Mutating an antibody Fv against a Helicobacter Spx/MgsR family protein

Target, an Spx/MgsR family RNA polymerase-binding regulatory protein: MQQVNIKVYGIKTCNSMKKAFEFFAQHKIEYEFIDYKNCPPSFTFLESLDNHIALQNKGGLHCLINTKGTTYKKLKSEYPNIADAQDISKEMIIAHPSILKRPLILVQCNGDISEVLIGLEQLEYIISGG

Starting Fv, heavy and light variable domains: VH: QVQLQHSGGGLEQPGGSLRISCAASGFTFNVETDSWVRQAPGKGLQWVSTIRAGSGAIHYADSVRGRFTVSRDTSKNMVYLQMNSLRVEDTALYYCVKIFLRLQFWGQGTLVTVSS VL: DIQMTQSPATLSVSPGETVTLSCRASQSVSNKLAWYRHKAGQAPMILVSGASSLLSGAPARFSGSGYGTEFTLTITSLQSEDFAVYYCLQSYQKVRTFGQGTKVEVK

The two are predicted to dock like this:
Amino acid sequence: MQQVNIKVYGIKTCNSMKKAFEFFAQHKIEYEFIDYKNCPPSFTFLESLDNHIALQNKGGLHCLINTKGTTYKKLKSEYPNIADAQDISKEMIIAHPSILKRPLILVQCNGDISEVLIGLEQLEYIISGG
Amino acid sequence: QVQLQHSGGGLEQPGGSLRISCAASGFTFNVETDSWVRQAPGKGLQWVSTIRAGSGAIHYADSVRGRFTVSRDTSKNMVYLQMNSLRVEDTALYYCVKIFLRLQFWGQGTLVTVSS
Amino acid sequence: DIQMTQSPATLSVSPGETVTLSCRASQSVSNKLAWYRHKAGQAPMILVSGASSLLSGAPARFSGSGYGTEFTLTITSLQSEDFAVYYCLQSYQKVRTFGQGTKVEVK
Repeated sequence: MQQVNIKVYGIKTCNSMKKAFEFFAQHKIEYEFIDYKNCPPSFTFLESLDNHIALQNKGGLHCLINTKGTTYKKLKSEYPNIADAQDISKEMIIAHPSILKRPLILVQCNGDISEVLIGLEQLEYIISGG
Repeated sequence: QVQLQHSGGGLEQPGGSLRISCAASGFTFNVETDSWVRQAPGKGLQWVSTIRAGSGAIHYADSVRGRFTVSRDTSKNMVYLQMNSLRVEDTALYYCVKIFLRLQFWGQGTLVTVSS
Repeated sequence: DIQMTQSPATLSVSPGETVTLSCRASQSVSNKLAWYRHKAGQAPMILVSGASSLLSGAPARFSGSGYGTEFTLTITSLQSEDFAVYYCLQSYQKVRTFGQGTKVEVK
């Protein structure tokens, strides 16, 4: 037997998140929202996400770093050893979760990640079948 | 938990009609695609029809177009296949398939037998 | 309709062997090709979609390859549950078509 759920991660007040919530409401799609500010990602969560991204989309966790955001730019200016997104550690993400792209949408089957959708542009895959 | 329950199979004569259905529980996003796939005795799998929840587009295999009608009642989480003008070659085990992104859920099938 | 032709029709092998199954389309289907395993008495199970993308519930010993008109499914170290019939399915056109199947049986 299989259990499927959708989890949507982000920062509740962001404009991109408002658009994501409107999309889910318009299509009557059930989901659980997890606010990065209230519930920062755990190390274990980031490890599982990193592994899935590496297996499915190449690269890894760094593809989730919002390099155009103020959090990334601030960390890059404060830490000379940060040259690009690959230098952002899991510890830095946990301490500064606003560095992550949003929305981040996980489709899980029996607790395992089946799909990872990143940003508003991939949101349409939910209704088109990918 | 996603479960697909079949009903409505049985024996019919050529030219007759039969309606089969598939009830879904545990997966109610209203954006999934529903398909029917059949397998005649001793034969391989054959796609029959698809209905998309998003666009609502419906497509049929040539062998059933004009005779079969697929429909969906989202309030009851039901998918139906109305089979008219039945032929002996429509004898098969009919599976309902629910598709969301890459995930697929298959029912166990219901047998339709068409013989005189 | 696009015809899908699978070969061989039957393959007799021993557990632990590696096998490769073929699927040919009568015209290009891009990467819109899925592979299924079908054991008697059970519903079919999707293994691969998009020609090469293994489903999260499918065993790692399965891998798909191909593009256009020629596709393969490779099964390494066959297990007892792998003795079954395998189907390819094109979803490039609105009218979908399965291949006729390849039966993998115990030598």

The target site comprised strand residues V4, I6, V107, C109, D112 to E115 and L117, helical residues Q56 and E124 to S128, and loop residues M1 to Q3, K28 to E30, N57 and G129. Antibody residues are numbered sequentially along each chain. All structures and outcomes here were computed, and none was tested by experiment. Each candidate was made from, and compared with, the best design so far, called the template. The first template was the starting Fv, which could not be placed reliably on the target.

Candidate 1. Heavy-chain F100L/L103T with light-chain S56T reduced predicted binding. In CDR-H3, an aromatic ring gave way to a smaller aliphatic group and a leucine to a short polar residue, while CDR-L2 gained a methyl group. Neither Fv had a dependable placement, so contacts could not explain the decline.

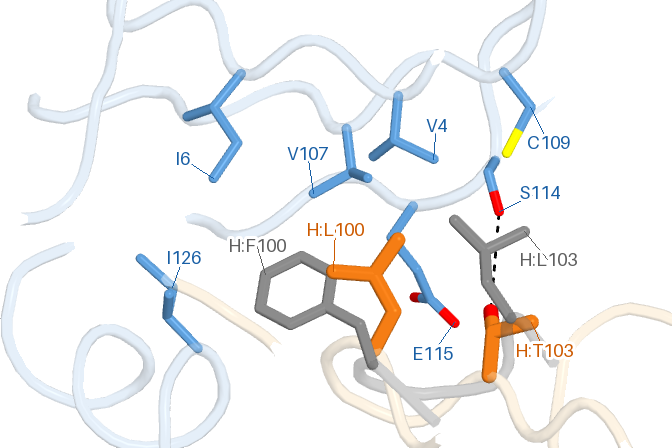
Heavy-chain F100L/L103T with target V4, I6, V107, C109, S114, E115 and I126, showing old side chains in gray, new ones in orange and target residues in blue. Dashes in these pictures mark polar contacts in a single prediction; only those that persist from model to model count as bonds in the text.

Candidate 2. Predicted binding was reduced by heavy-chain F100I/L103F. Both CDR-H3 positions stayed hydrophobic, but the ring moved from one to the other. Side-chain shape may therefore have mattered, although the complex remained too uncertain to show how.

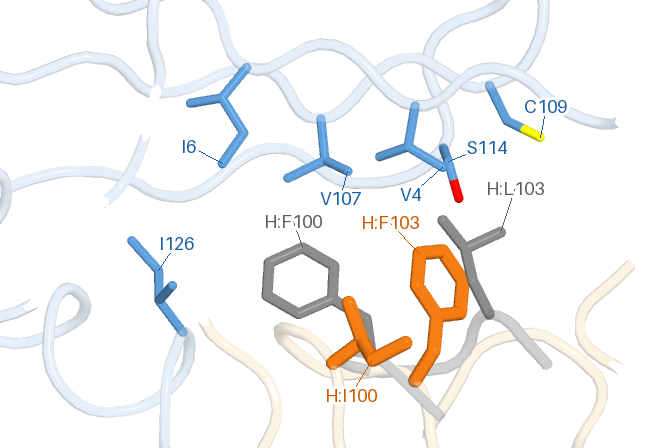
Heavy-chain F100I/L103F with target V4, I6, V107, C109, S114 and I126.

Candidate 3. With heavy-chain V31D/R102P and light-chain L54M, predicted binding was again reduced. CDR-H1 acquired a negative charge, CDR-H3 lost a positive one, and CDR-L2 took a more flexible hydrophobic residue. Proline also restricts the backbone and lacks an amide hydrogen to donate. No reliable contacts were available to separate these effects.

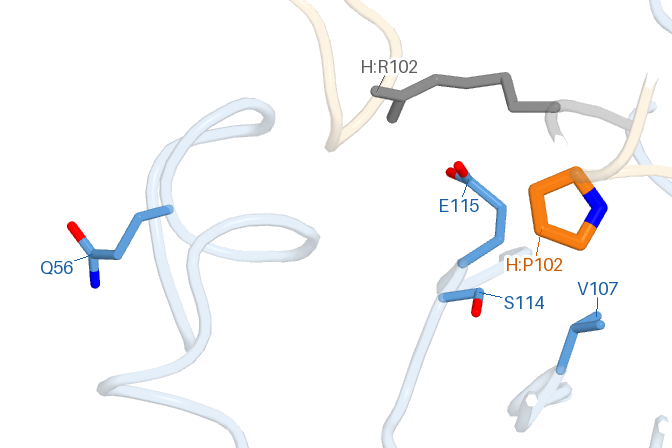
Heavy-chain R102P with target Q56, V107, S114 and E115.

Candidate 4. Heavy-chain R52N/L101G gave reduced predicted binding. A long, charged side chain in CDR-H2 became a short amide, and a leucine side chain disappeared from CDR-H3. Glycine offers little packing surface and can loosen a loop, but with the binding mode unresolved this was only a possible cause.

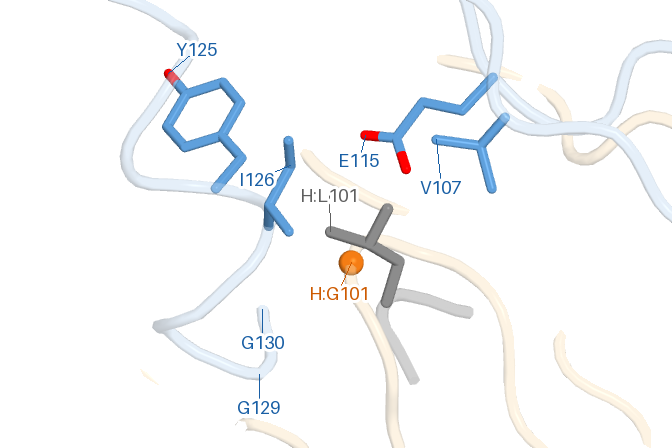
Heavy-chain L101G with target V107, E115, Y125, I126, G129 and G130.

Candidate 5. The heavy-chain combination N30R/V31M/F100Y reduced predicted binding. It lengthened two CDR-H1 side chains, making one positive, and added a hydroxyl to the ring in CDR-H3. The Fv still found no clear position on the target, leaving the cause open.

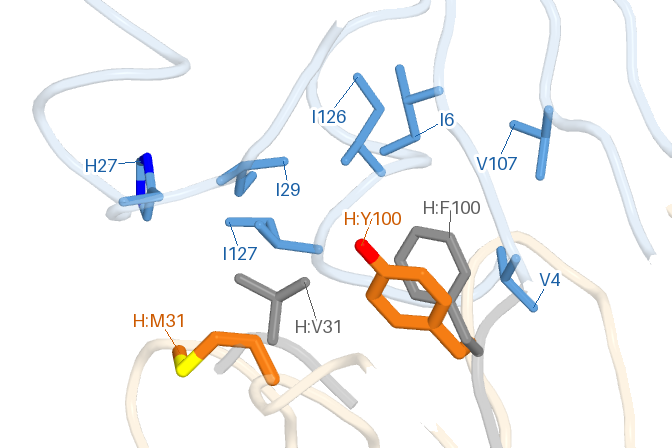
Heavy-chain V31M/F100Y with target V4, I6, H27, I29, V107, I126 and I127.

Candidate 6. For heavy-chain F27Y/L101K/F105Y, predicted binding was reduced. All three mutations made hydrophobic residues more polar, one in CDR-H1 and two in CDR-H3. Hydroxyls and charges are costly to bury without partners, though no trustworthy structure showed whether that happened here. The starting Fv remained the template.

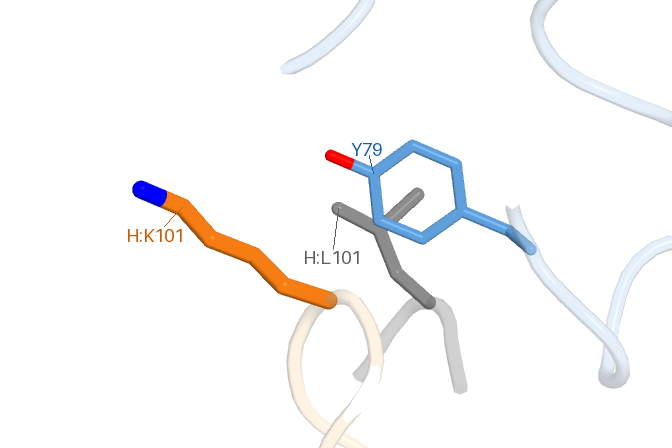
Heavy-chain L101K with target Y79, the old binder laid onto the new pose.

Candidate 7. Heavy-chain E32N/Q104E improved predicted binding. The pair removed a negative charge from CDR-H1 and added one to CDR-H3, and the Fv now adopted an interpretable pose. Heavy-chain N32 made no persistent contact and heavy-chain E104 only grazed target Q2, so their own contacts did not explain the gain, and neither could be credited alone. In this pose, heavy-chain F100, L101 and L103 lay against a largely hydrophobic target surface, while heavy-chain R102 paired with target E115. Both mutations were carried forward in the new template.

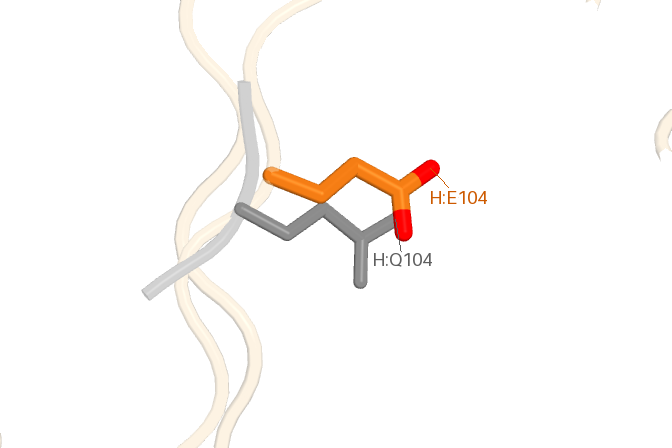
Heavy-chain Q104E, with no target residue close enough to be drawn.

Candidate 8. Predicted binding was greatly reduced by heavy-chain F27M/N30A/L103T. In the template, heavy-chain F27 rested against target V4, heavy-chain N30 hydrogen-bonded to the backbone of target K28, and heavy-chain L103 covered target V4, C109 and S114. The candidate had no well-defined pose. Methionine lacks the ring, alanine cannot form a side-chain hydrogen bond, and threonine is shorter and more polar than leucine. Poorer coverage of the target strands by position 103 was a plausible contributor, but was not isolated.

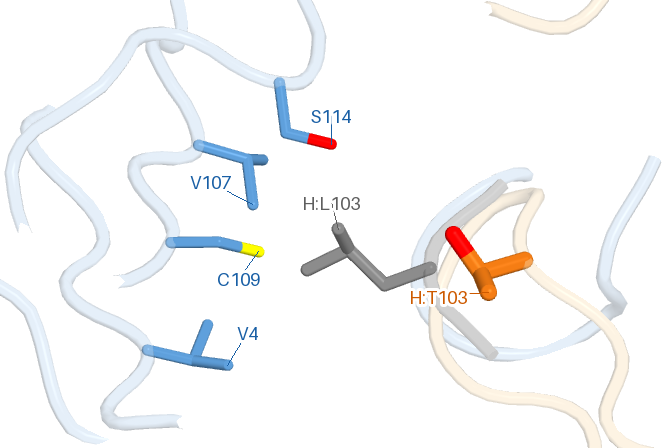
Heavy-chain L103T with target V4, V107, C109 and S114.

Candidate 9. Heavy-chain F100I with light-chain S53T sharply reduced predicted binding. Heavy-chain F100 had nestled among target I6, V107 and I126, whereas light-chain S53 had merely brushed target Q56. After mutation the Fv could no longer be placed reliably. The heavy-chain change seemed the likelier cause, since a smaller, branched isoleucine may not fill the space of a flat phenyl ring.

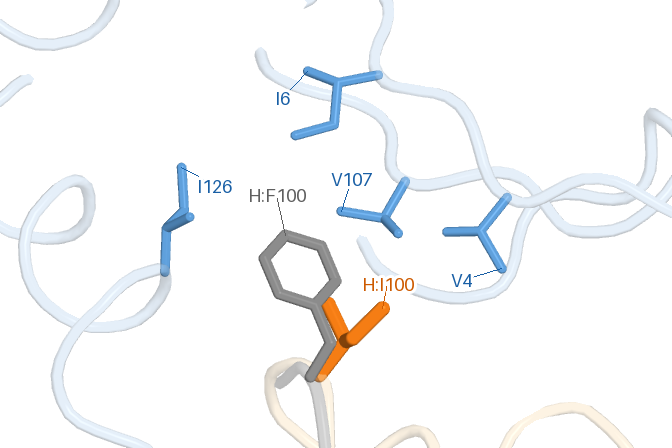
Heavy-chain F100I with target V4, I6, V107 and I126.

Candidate 10. With heavy-chain N30L/F100V/L103Q, predicted binding was much reduced. The pose became uncertain once more. Leucine could not reproduce the hydrogen bond from heavy-chain N30 to target K28, valine offered far less surface to target I6, V107 and I126, and glutamine put a polar amide where leucine had met target V4 and C109. Weakening two hydrophobic CDR-H3 contacts at once probably contributed.

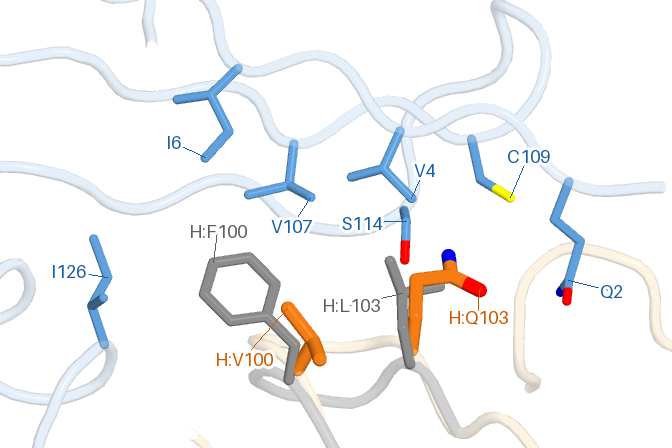
Heavy-chain F100V/L103Q with target Q2, V4, I6, V107, C109, S114 and I126, the variant laid onto the earlier design's pose.

Candidate 11. Heavy-chain L101Y/R102W caused a large reduction in predicted binding. Heavy-chain L101 had fitted against target V107, E115, L117, Y125 and I126. Heavy-chain R102 had hydrogen-bonded to target Q56 and formed a salt bridge with target E115. No clear binding mode survived. Tyrosine may have suited the leucine's space poorly, and tryptophan could not supply the positive charge, so either mutation might have been responsible.

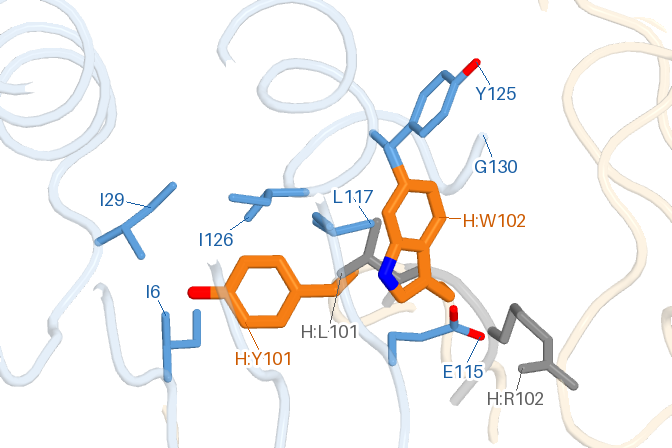
Heavy-chain L101Y/R102W with target I6, I29, E115, L117, Y125, I126 and G130.

Candidate 12. Predicted binding was strongly reduced by heavy-chain F100Y with light-chain L54I. The template's light-chain L54 had hydrogen-bonded through its backbone to target Q56, a bond isoleucine could in principle retain. Tyrosine kept the heavy-chain ring but added a hydroxyl where target I6, V107 and I126 offered only nonpolar side chains. That mismatch may explain why the pose dissolved, although the light-chain change could also have disturbed its loop.

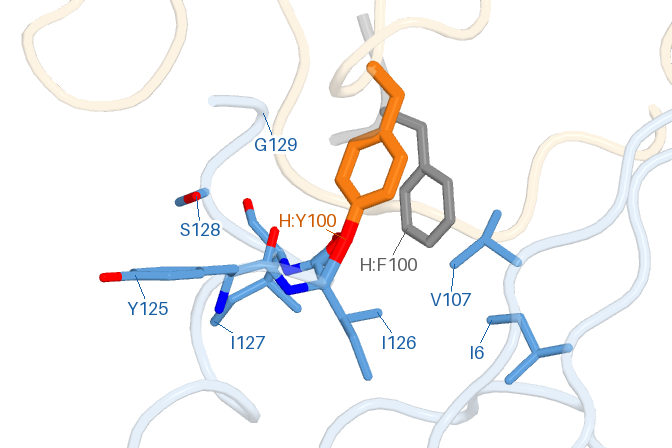
Heavy-chain F100Y with target I6, V107 and Y125 to G129.

Candidate 13. Heavy-chain F27L/G54R with light-chain R96K greatly improved predicted binding. In CDR-H2, heavy-chain G54 had made a backbone-to-backbone hydrogen bond with target I127. The arginine instead lay along target E124, I127 and S128 and formed a salt bridge with E124, which suggested that a long, positive side chain suited this helix. Heavy-chain L27 gave up the contact with target V4, and light-chain K96 lost the arginine's faint contact with target G130.

The interface also rearranged. Heavy-chain F29 now met target V4, and heavy-chain T28 settled against target E30 with a hydrogen bond between their backbones. Heavy-chain V31 left target H27 and I127, and heavy-chain L101 left target I126. Both the salt bridge and the reseated CDR-H1 may have helped, but no mutation was tested alone. All three entered the new template.

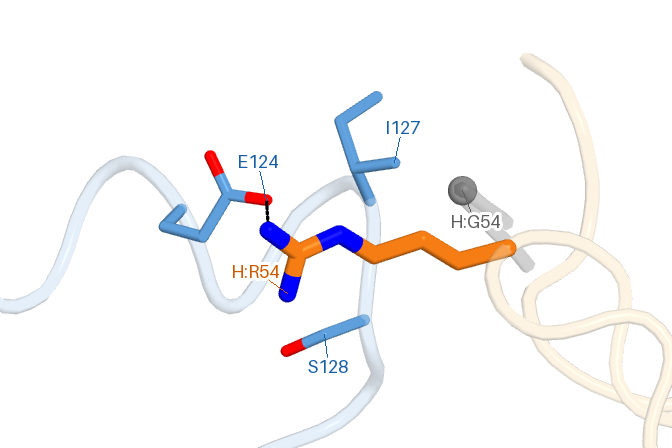
Heavy-chain G54R with target E124, I127 and S128.

Candidate 14. Heavy-chain N30S with light-chain N31D left predicted binding essentially unchanged. In this template neither asparagine held a lasting contact, heavy-chain N30 having lost its earlier bond to target K28. The serine just reached target I126, and the CDR-L1 aspartate did not engage the target. Both positions appeared peripheral, and the template was retained.

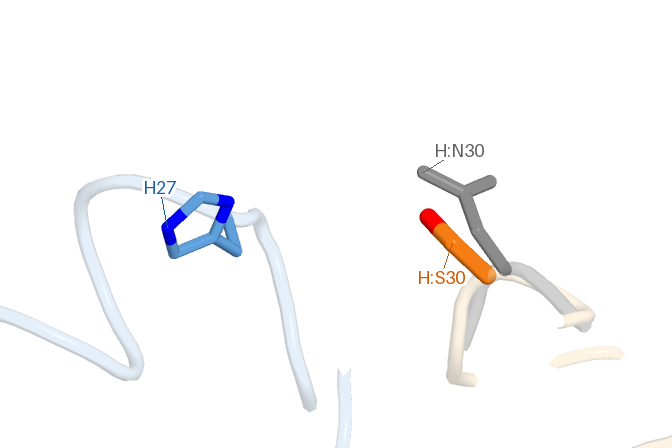
Heavy-chain N30S with target H27.

Candidate 15. For heavy-chain R54N/R102Y/F105Y, predicted binding was severely reduced. Heavy-chain R54 and R102 had formed salt bridges with target E124 and E115, respectively, and heavy-chain F105 had rested against target Q2 and V4. The candidate lacked a reliable pose. Replacing both arginines with neutral residues was the most plausible cause, although the extra hydroxyl at position 105 may have contributed.

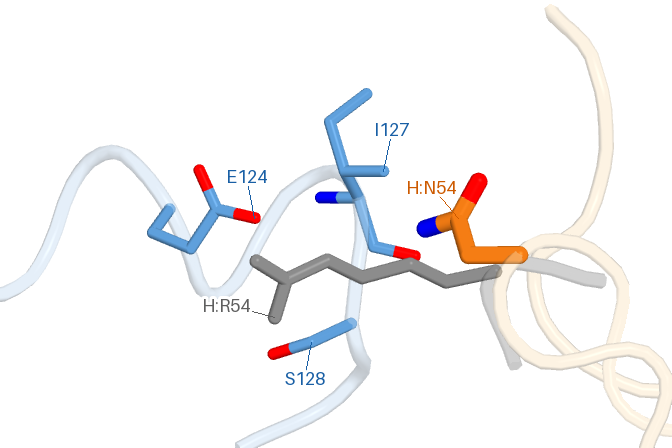
Heavy-chain R54N with target E124, I127 and S128, the variant laid onto the earlier design's pose.

The best design was candidate 13, carrying heavy-chain F27L/E32N/G54R/Q104E and light-chain R96K. Its predicted binding was greatly improved over the start, and its modelled interface was moderately certain.

Final Fv: VH: QVQLQHSGGGLEQPGGSLRISCAASGLTFNVNTDSWVRQAPGKGLQWVSTIRARSGAIHYADSVRGRFTVSRDTSKNMVYLQMNSLRVEDTALYYCVKIFLRLEFWGQGTLVTVSS VL: DIQMTQSPATLSVSPGETVTLSCRASQSVSNKLAWYRHKAGQAPMILVSGASSLLSGAPARFSGSGYGTEFTLTITSLQSEDFAVYYCLQSYQKVKTFGQGTKVEVK

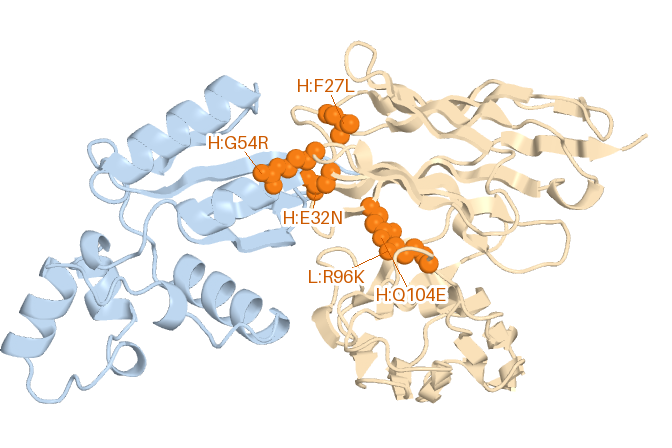
The whole final complex, with the target in pale blue, the binder in pale orange and side chains that differ from the start as orange spheres.

Against this target, the predictions favored a heavy-chain interface with a hydrophobic center. It used phenylalanine at heavy-chain 100 against target I6, V107 and I126, leucine at 101 against target E115, Y125 and G129, and leucine at 103 against target V4, C109 and S114. Heavy-chain F29 and F105 added rings around target V4. Beside this center, the predictions favored arginines at heavy-chain 54 and 102, paired with target E124 and E115.

Hydrogen bonds completed the modelled interface. Heavy-chain N32 reached the backbone of target I126 and I127, and heavy-chain R52 that of target S128. Heavy-chain V2 and E104 bonded through their backbones to target Q2, as heavy-chain T28 did to target E30. The light chain contributed little beyond its S56 against target S114.

The predictions argued against shrinking, enlarging or adding polarity to heavy-chain 100, 101 and 103, and against neutralizing the arginines that faced the two glutamates. Because mutations always came in groups, these preferences remained inferences, best supported at heavy-chain 100, where every candidate with leucine, isoleucine, valine or tyrosine had reduced predicted binding.